# Nanobody mutations against an HTH cro/C1-type domain-containing protein

The starting design is a 119-residue nanobody (VHH) that sits against a helix and its neighboring loops on the target, an HTH cro/C1-type domain-containing protein. All structures and binding outcomes here are computed predictions, not assay measurements.

Target sequence: MSVLKNRLKEHRSARNLTQADLAVMAQVSRKTINTIENEVFIPSTLLALSLARVLDVKVEDLFYLEET

Starting nanobody: QVQLVESGGGLVQPGGSLRLSCAASGSISSFLIMGWYRQAPGEQRESVASMLGDEPRGYADSVKGRFTISRDNAKNTVALQMNSLKPEDTAVYYCHALRRVGAGYVRYWGQGTQVTVSS

Folding the sequences together gives this model.
Amino acid sequence: MSVLKNRLKEHRSARNLTQADLAVMAQVSRKTINTIENEVFIPSTLLALSLARVLDVKVEDLFYLEET
Amino acid sequence: QVQLVESGGGLVQPGGSLRLSCAASGSISSFLIMGWYRQAPGEQRESVASMLGDEPRGYADSVKGRFTISRDNAKNTVALQMNSLKPEDTAVYYCHALRRVGAGYVRYWGQGTQVTVSS
């Protein structure tokens, strides 16, 4: 069984962006960013690619599968 | 050396209006995000509304329909029109701006302006 993990907080923080900043840039709520970072919400493919574009990284740099 | 200066704060009765303005020392077109945070005593600073370029974004749920953010490139300002003010809107309001520098961003803050909504 795979679980979705992410490095979103790491990449956001390295760029000196708050959750609110990233939310504005990605056109979602701050709560959405917070719940993704805390692994409460699994983003859509569109949102995952949008976050990667906003942060100028590959989507695989942000999201990966971990086997349980 | 970017400086942000807020103006327009003050004391107002519930149901009243205020217009906050934030003037920048450099061109506001150089900022990716420019907008407003607020902080009430004992609370964390919270985002109120932002401009993403020329587009209003990120209104807090508590202010939707009452607050309007706008940008005036000729005056080099970002404004927050605050209507139907409530005591819960009492806070120090901070202008902030975010500029891309290399692969990251630099954030600038104003000194803040007090808004007090009280009978």

Numbering is sequential along each chain and follows no antibody scheme. Residues cited from 14 to 30 are the target's, and those from 32 upward are the binder's.

In CDR1, Leu32 rests on target Met25, and Ile33 spans Asp21, Val24 and Met25. In CDR2, Ser50, Leu52 and Arg57 gather around Val24, with Arg57 also hydrogen-bonding to Gln27. In CDR3, Leu98 lies against Asp21, while Arg107 forms a salt bridge to Asp21 and a hydrogen bond to the Asn16 backbone. Tyr105 makes backbone hydrogen bonds with Arg15 and Asn16 and touches Arg15, Leu17 and Met25.

Each round mutates the incumbent, the best design so far, and is compared with it.

## Round 1

If the binder is given p.Arg57Lys, p.Gly58Leu and p.Gly104Thr, it will likely bind the target about as well as before. Lys57 keeps the Val24 contact but loses arginine's bond to Gln27. Leu58 reaches Val24, which glycine only grazed, while Ser50 slips off it. Thr104 settles against Arg15 and hydrogen-bonds to its backbone. Gains and losses may cancel, and the starting design remains the incumbent.

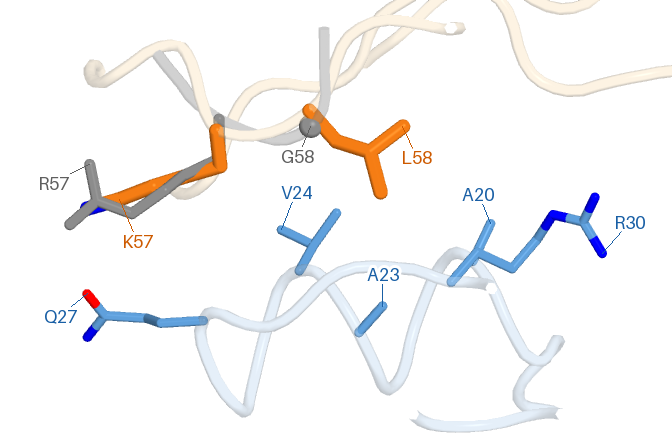
p.Arg57Lys and p.Gly58Leu near target Val24 and Gln27, with old side chains gray, new ones orange and target residues blue. The close-ups each come from a single predicted structure, whose polar contacts are dashed; the text counts only contacts that most of the models share.

## Round 2

With p.Arg57Lys, p.Gly104Thr and p.Tyr105His, the binder is predicted to grip the target better. Lys57 now holds both Val24 and Gln27, Thr104 again engages Arg15, and Ser50 again leaves Val24. His105 gives up tyrosine's packing on Arg15 and Met25, but keeps Leu17 and the backbone bonds. Its smaller, polar ring adds a hydrogen bond to the Arg15 backbone, which may suit this edge of the helix. No mutation is isolated, and all three carry forward.

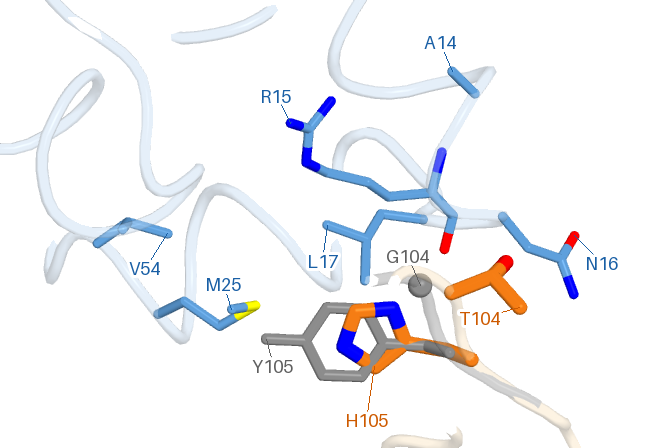
p.Tyr105His and p.Gly104Thr beside target Arg15, Asn16, Leu17 and Met25.

## Round 3

Judged against the incumbent, p.Leu98Gly with p.Thr104Ser is expected to confer greatly diminished binding. The variant cannot be placed reliably, so its contacts are unknown. Glycine removes the side chain that lay against Asp21 and may loosen CDR3. Serine keeps a hydroxyl but offers Arg15 less surface than threonine.

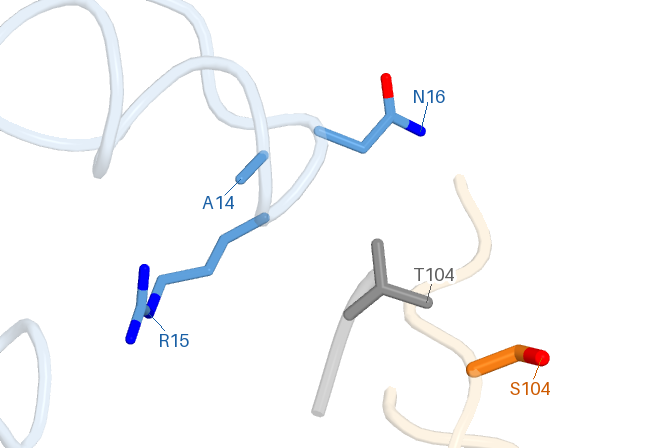
p.Thr104Ser overlaid on the incumbent's pose, near target Ala14, Arg15 and Asn16.

## Round 4

For p.Leu52Pro and p.Arg107Pro, predicted binding is lower. Pro52 loses leucine's contact with Val24. Pro107 touches Asn16 and Leu17 but cannot supply the Asp21 salt bridge or the bond to the Asn16 backbone.

The binder shifts, bringing Ile33 to Ala20 and both Tyr37 and His96 to Thr18. Meanwhile Leu32 leaves Met25, Ile33 leaves Asp21 and Lys57 leaves Val24. The new contacts apparently do not repay these losses.

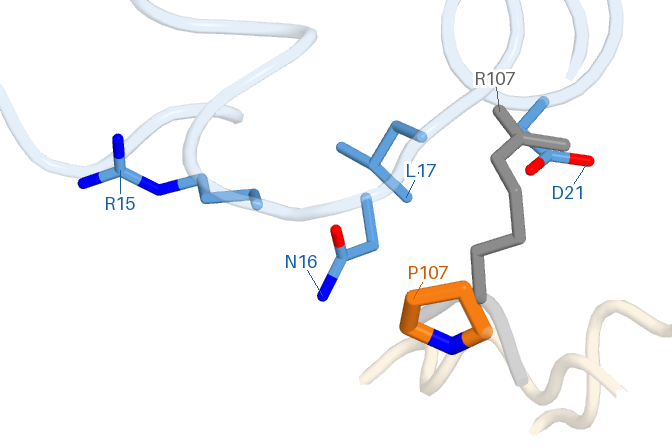
p.Arg107Pro near target Asn16, Leu17 and Asp21, with the old binder overlaid on the new pose.

## Round 5

Carrying p.Leu98Ile and p.Arg107Trp, the binder is predicted to be severely impaired relative to the incumbent. No dependable pose emerges. Both original residues met Asp21. Tryptophan has no charge to pair with that carboxylate, and isoleucine branches closer to the backbone than leucine, which could alter the fit.

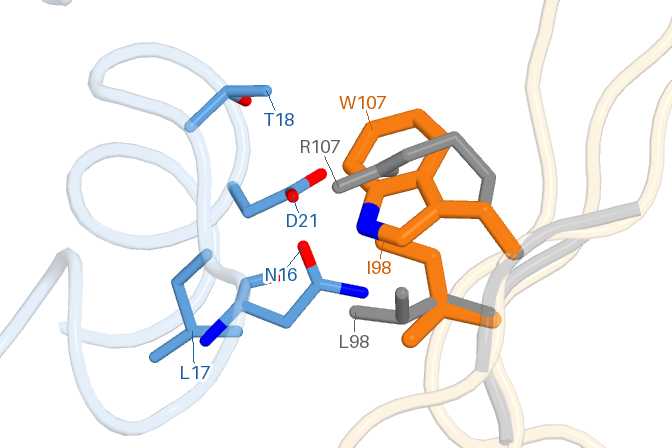
p.Arg107Trp and p.Leu98Ile overlaid on the incumbent's pose, near target Asn16 and Asp21.

## Round 6

Due to p.Gly58Asn, p.Ala103Ser and p.His105Tyr, the modelled interaction is undermined. Asn58 gains contact with Val24, and Ser103 only brushes Arg15, as alanine did. Tyr105 recovers its packing on Arg15 and Met25 but loses histidine's extra bond to the Arg15 backbone. Read with round 2, this suggests that the bond is worth more than the bulk, though polar Asn58 against nonpolar Val24 could also cost something.

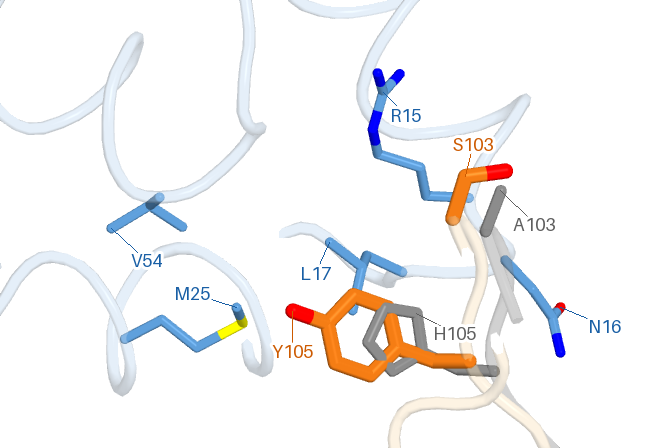
p.His105Tyr and p.Ala103Ser beside target Arg15, Asn16, Leu17 and Met25.

## Round 7

If the binder is given p.Leu32Val, p.Thr104Tyr and p.Arg107Asn, it will likely bind far worse. Its placement becomes uncertain. Valine may fall short of Met25, and tyrosine puts a large ring where threonine bonded to the Arg15 backbone. Short, neutral asparagine cannot form the Asp21 salt bridge.

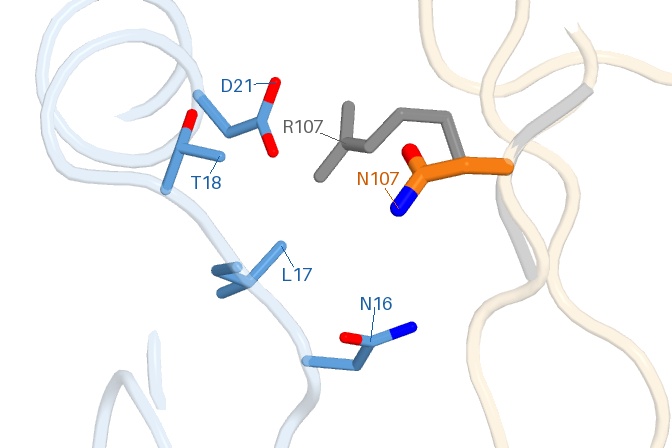
p.Arg107Asn overlaid on the incumbent's pose, near target Asn16, Thr18 and Asp21.

## Round 8

With p.Lys57Leu, p.Leu98Gln and p.Thr104Asp, the binder is expected to grip much more weakly. There is no trustworthy pose to inspect. Leucine cannot make lysine's bond to Gln27, and glutamine turns a nonpolar contact with Asp21 into a polar one. Aspartate might attract the Arg15 side chain, but it lacks threonine's hydroxyl to donate a bond to the backbone.

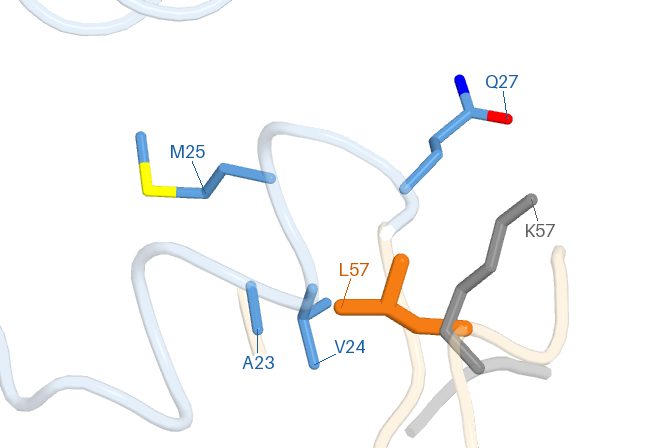
p.Lys57Leu overlaid on the incumbent's pose, near target Val24 and Gln27.

## Round 9

Judged against the incumbent, p.Leu52Arg with p.Leu98Ile is predicted to confer sharply diminished binding. The complex has no well-defined arrangement. Arginine brings a charge to where Leu52 touched hydrophobic Val24, a plausible mismatch. Ile98 also features in round 5, so even this conservative change beside Asp21 is suspect.

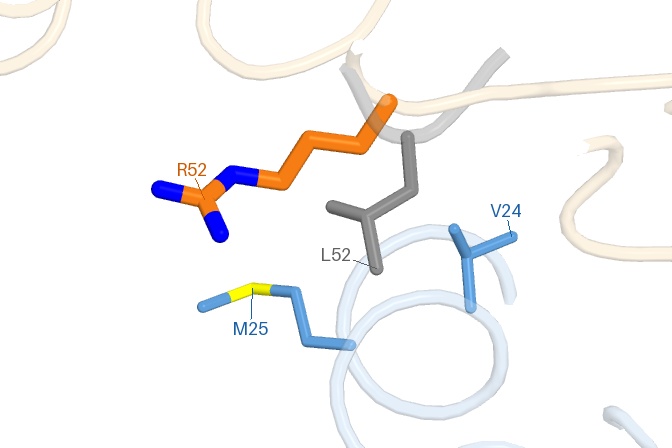
p.Leu52Arg overlaid on the incumbent's pose, near target Val24 and Met25.

## Round 10

For p.Pro56Ala and p.Gly58Leu, computed binding is higher. Ala56 brushes Val24 and Gln27, where proline had no stable contact. Leu58 covers Ala23 and Val24, a nonpolar patch that glycine hardly reached, while Lys57 comes off Val24.

Burying this patch is a plausible gain. However, Leu58 brings no net benefit in round 1, so its neighbors may matter, including a backbone freed from proline. Both mutations join the incumbent.

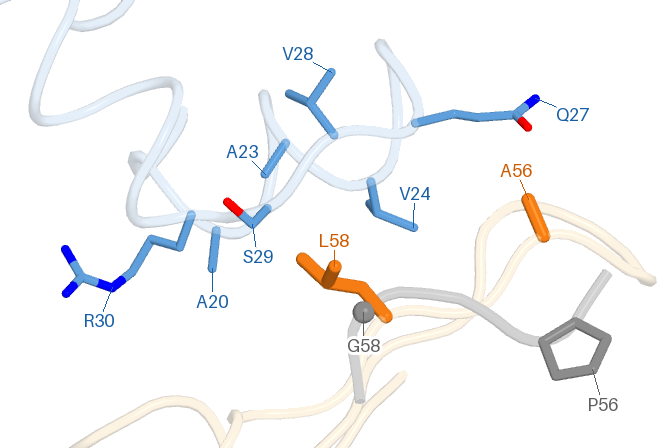
p.Gly58Leu and p.Pro56Ala beside target Ala23, Val24 and Gln27.

## Round 11

Carrying p.Ile33Arg and p.Ser50Tyr, the binder is modelled as greatly impaired relative to the incumbent. It cannot be positioned with confidence. Ile33 lay across Asp21, Val24 and Met25, and a long charged chain probably suits the last two poorly. Tyrosine may crowd the spot where small Ser50 just reached Val24.

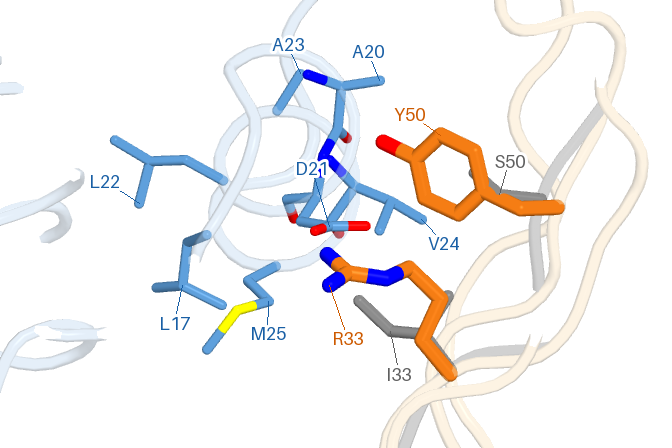
p.Ile33Arg and p.Ser50Tyr overlaid on the incumbent's pose, near target Asp21, Val24 and Met25.

## Round 12

Due to p.Ala56Gly, p.His105Asn and p.Arg107Trp, the predicted interaction is badly undermined. The pose is unresolved. Glycine removes only a glancing contact with Val24 and Gln27, so the CDR3 changes look more consequential. Asparagine lacks the ring that lay on Leu17, and tryptophan again forfeits the Asp21 salt bridge.

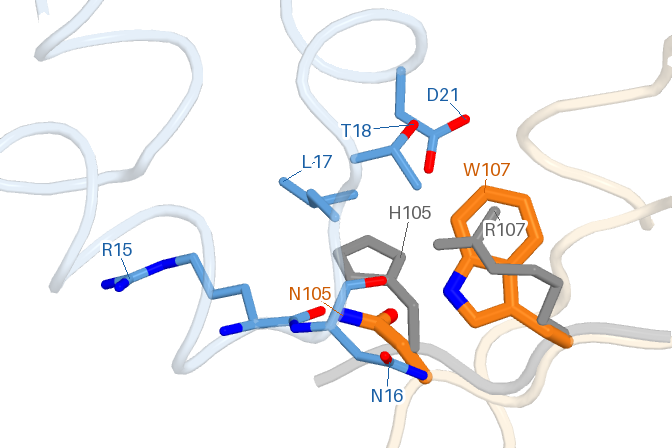
p.His105Asn and p.Arg107Trp overlaid on the incumbent's pose, near target Arg15, Leu17 and Asp21.

## Round 13

If the binder is given p.Leu98Asn, p.Thr104Leu and p.Val106Tyr, it will likely bind much worse. Asn98 trades packing on Asp21 for a hydrogen bond, and Tyr106 skims Asn16 just as valine did. Leu104 loses threonine's hold on Arg15.

His105 also loses its extra bond to the Arg15 backbone, although it now leans on that residue. Ser50 regains Val24, and Arg107 adds a bond to Asn16. The lost backbone bonds and the loss of Leu98 probably outweigh these additions.

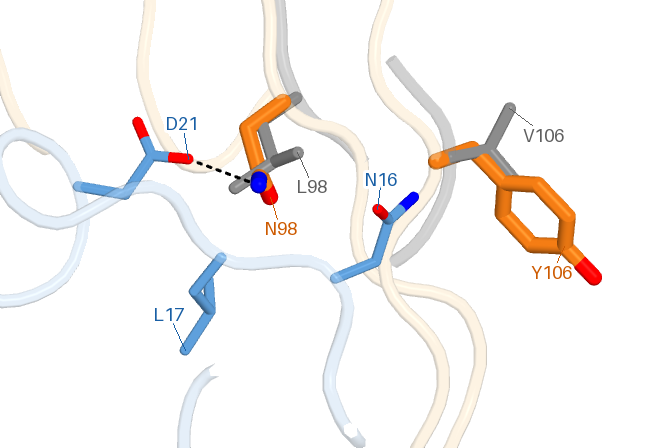
p.Leu98Asn and p.Val106Tyr beside target Asn16, Leu17 and Asp21.

## Round 14

With p.Leu32Phe, p.Ser50Gly and p.Leu98Arg, the binder is predicted to grip far less well. No credible pose results. Phenylalanine enlarges the residue facing Met25, and glycine drops a marginal contact with Val24. Arginine could in principle pair with Asp21, but Arg107 already does, and a second positive charge may be hard to accommodate.

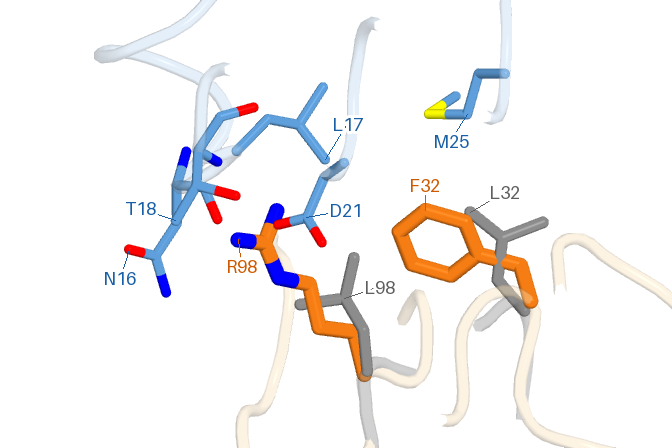
p.Leu98Arg and p.Leu32Phe overlaid on the incumbent's pose, near target Asp21 and Met25.

## Round 15

Judged against the incumbent, p.Leu58Asp with p.Leu98Tyr is expected to confer much weaker binding. Where the variant would sit is unclear. Aspartate offers a carboxylate to nonpolar Ala23 and Val24, which would be costly to bury. Tyrosine may be too large for leucine's place beside Asp21.

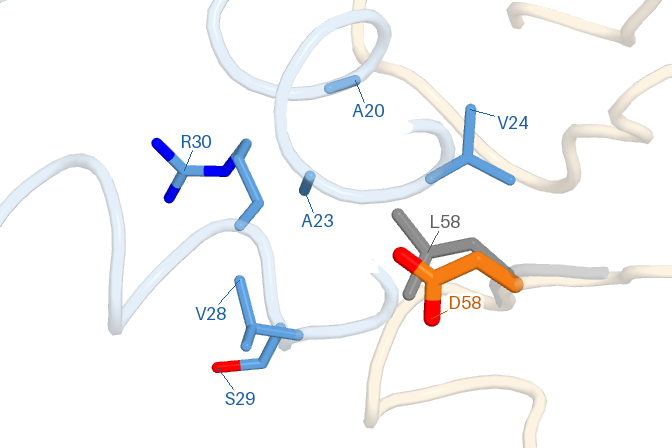
p.Leu58Asp overlaid on the incumbent's pose, near target Ala23 and Val24.

## Round 16

For p.Ile33Pro, p.Leu58Val and p.His96Tyr, modelled binding is lower. Pro33 retains Asp21, Val24 and Met25, and Val58 retains Ala23 and Val24. Tyr96 hydrogen-bonds to Asp21, which histidine scarcely touched. Ser50 gains Val24 while Leu32 loses Met25. These contacts do not clearly explain the decline, though proline may distort CDR1 and valine buries less surface than leucine.

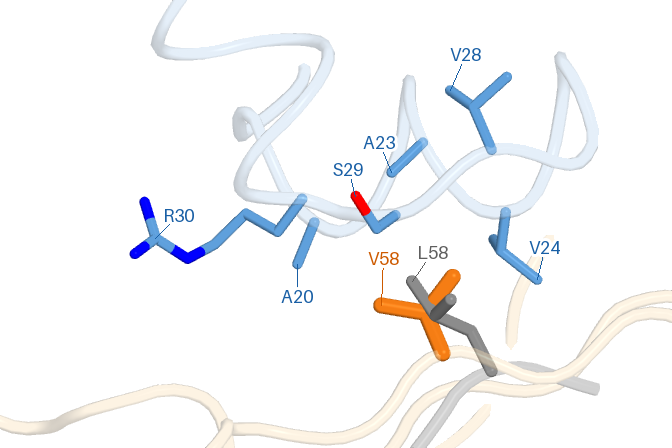
p.Leu58Val beside target Ala23, Val24 and Val28.

## Round 17

Carrying p.Leu58Ile, p.Leu98Tyr and p.Arg107Asn, the binder is predicted to be heavily impaired relative to the incumbent. Its pose is too uncertain to read. Isoleucine keeps a hydrophobic group for Ala23 and Val24. The likelier problem is at Asp21, which loses both its leucine neighbor and its salt bridge.

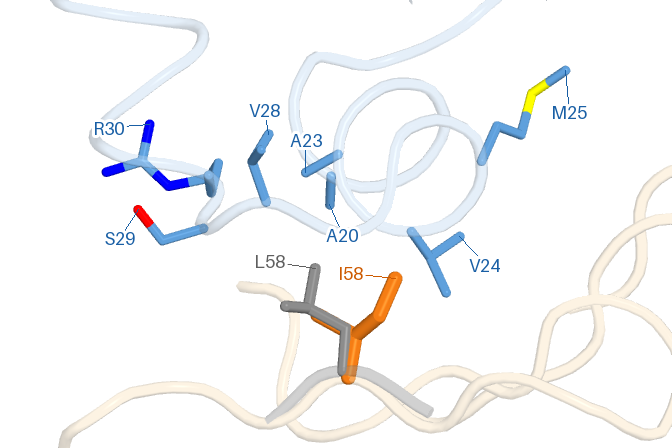
p.Leu58Ile overlaid on the incumbent's pose, near target Ala23, Val24 and Val28.

## Round 18

Due to p.His96Tyr, p.Ala103Ser and p.Thr104Gln, the computed interaction is reinforced. Tyr96 again reaches Asp21 with a hydrogen bond, for which its hydroxyl is well suited. The longer Gln104 stays against Arg15 but moves its bond to the Ala14 backbone. Ser103, like alanine, only grazes Arg15.

Arg107 adds a bond to Asn16 and contact with Thr18, and Ser50 meets Val24. Ile33 leaves Met25, and Tyr37 loses a bond to Thr18. The richer polar network plausibly explains the gain, but Tyr96 and Ser103 each also occur in a weaker variant, and no mutation can be credited alone. All three carry forward.

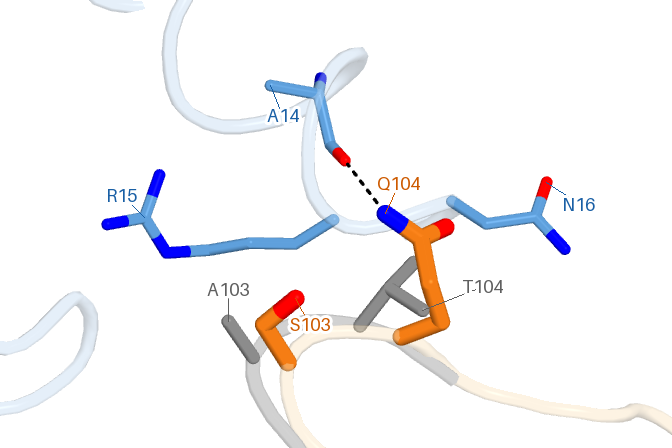
p.Thr104Gln and p.Ala103Ser beside target Ala14, Arg15 and Asn16.

## Round 19

If the binder is given p.Tyr96Asn and p.Arg100Trp, it will likely bind far worse. Asn96 loses the bond to Asp21, presumably because it is too short. Trp100 finds no lasting contact where arginine brushed Met25.

Leu98 also comes off Asp21, Leu32 off Met25 and Ser50 off Val24. Renewed contacts of Ile33 with Met25, Tyr37 with Thr18 and Leu52 with Val24 apparently cannot compensate. The incumbent stands.

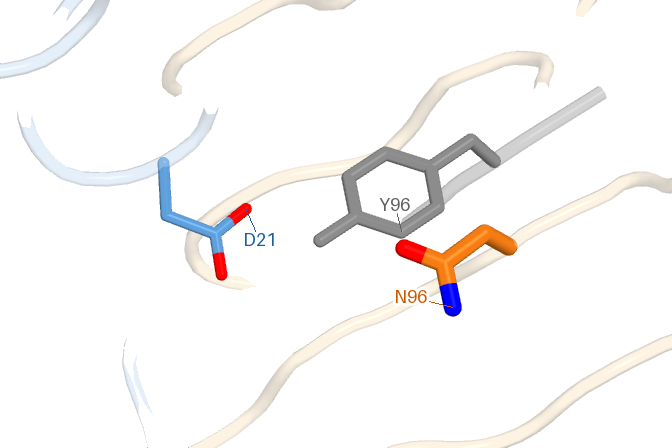
p.Tyr96Asn beside target Asp21.

## The final design and the target's preferences

The best design comes from round 18. It has a confidently modelled interface and is predicted to bind far better than the start. It carries p.Pro56Ala, p.Arg57Lys, p.Gly58Leu, p.His96Tyr, p.Ala103Ser, p.Gly104Gln and p.Tyr105His.

Final nanobody: QVQLVESGGGLVQPGGSLRLSCAASGSISSFLIMGWYRQAPGEQRESVASMLGDEAKLYADSVKGRFTISRDNAKNTVALQMNSLKPEDTAVYYCYALRRVGSQHVRYWGQGTQVTVSS

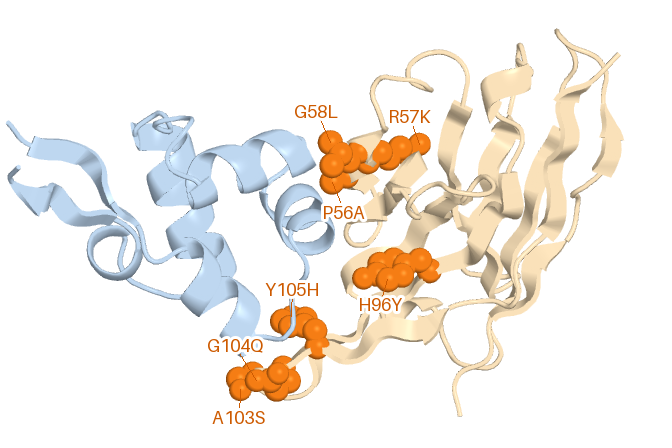
The whole final complex, with the target pale blue, the binder pale orange and side chains that differ from the start as orange spheres.

Because mutations always come in groups, preferences at single positions are inferences. Around target Asp21, the predictions favor Arg107 for the salt bridge, Tyr96 for a hydrogen bond and Leu98 for close packing. Every variant that replaces Leu98 is predicted to be far worse, and every one that replaces Arg107 is worse or far worse.

Along target Ala14 to Leu17, they favor polar side chains that can bond to the backbone: glutamine or threonine at binder position 104, and histidine at 105. On the nonpolar face, they favor aliphatic cover, with Leu32 and Leu52 on Met25, Ile33 on Asp21 and Val24, and Leu58 on Val24 and Val28, alongside a small Ser50.

The predictions argue against charged residues at binder positions 33, 52 and 58, proline at 33 or 52, and bulk at 50. Above all, they favor keeping the Leu98 and Arg107 pair that meets Asp21.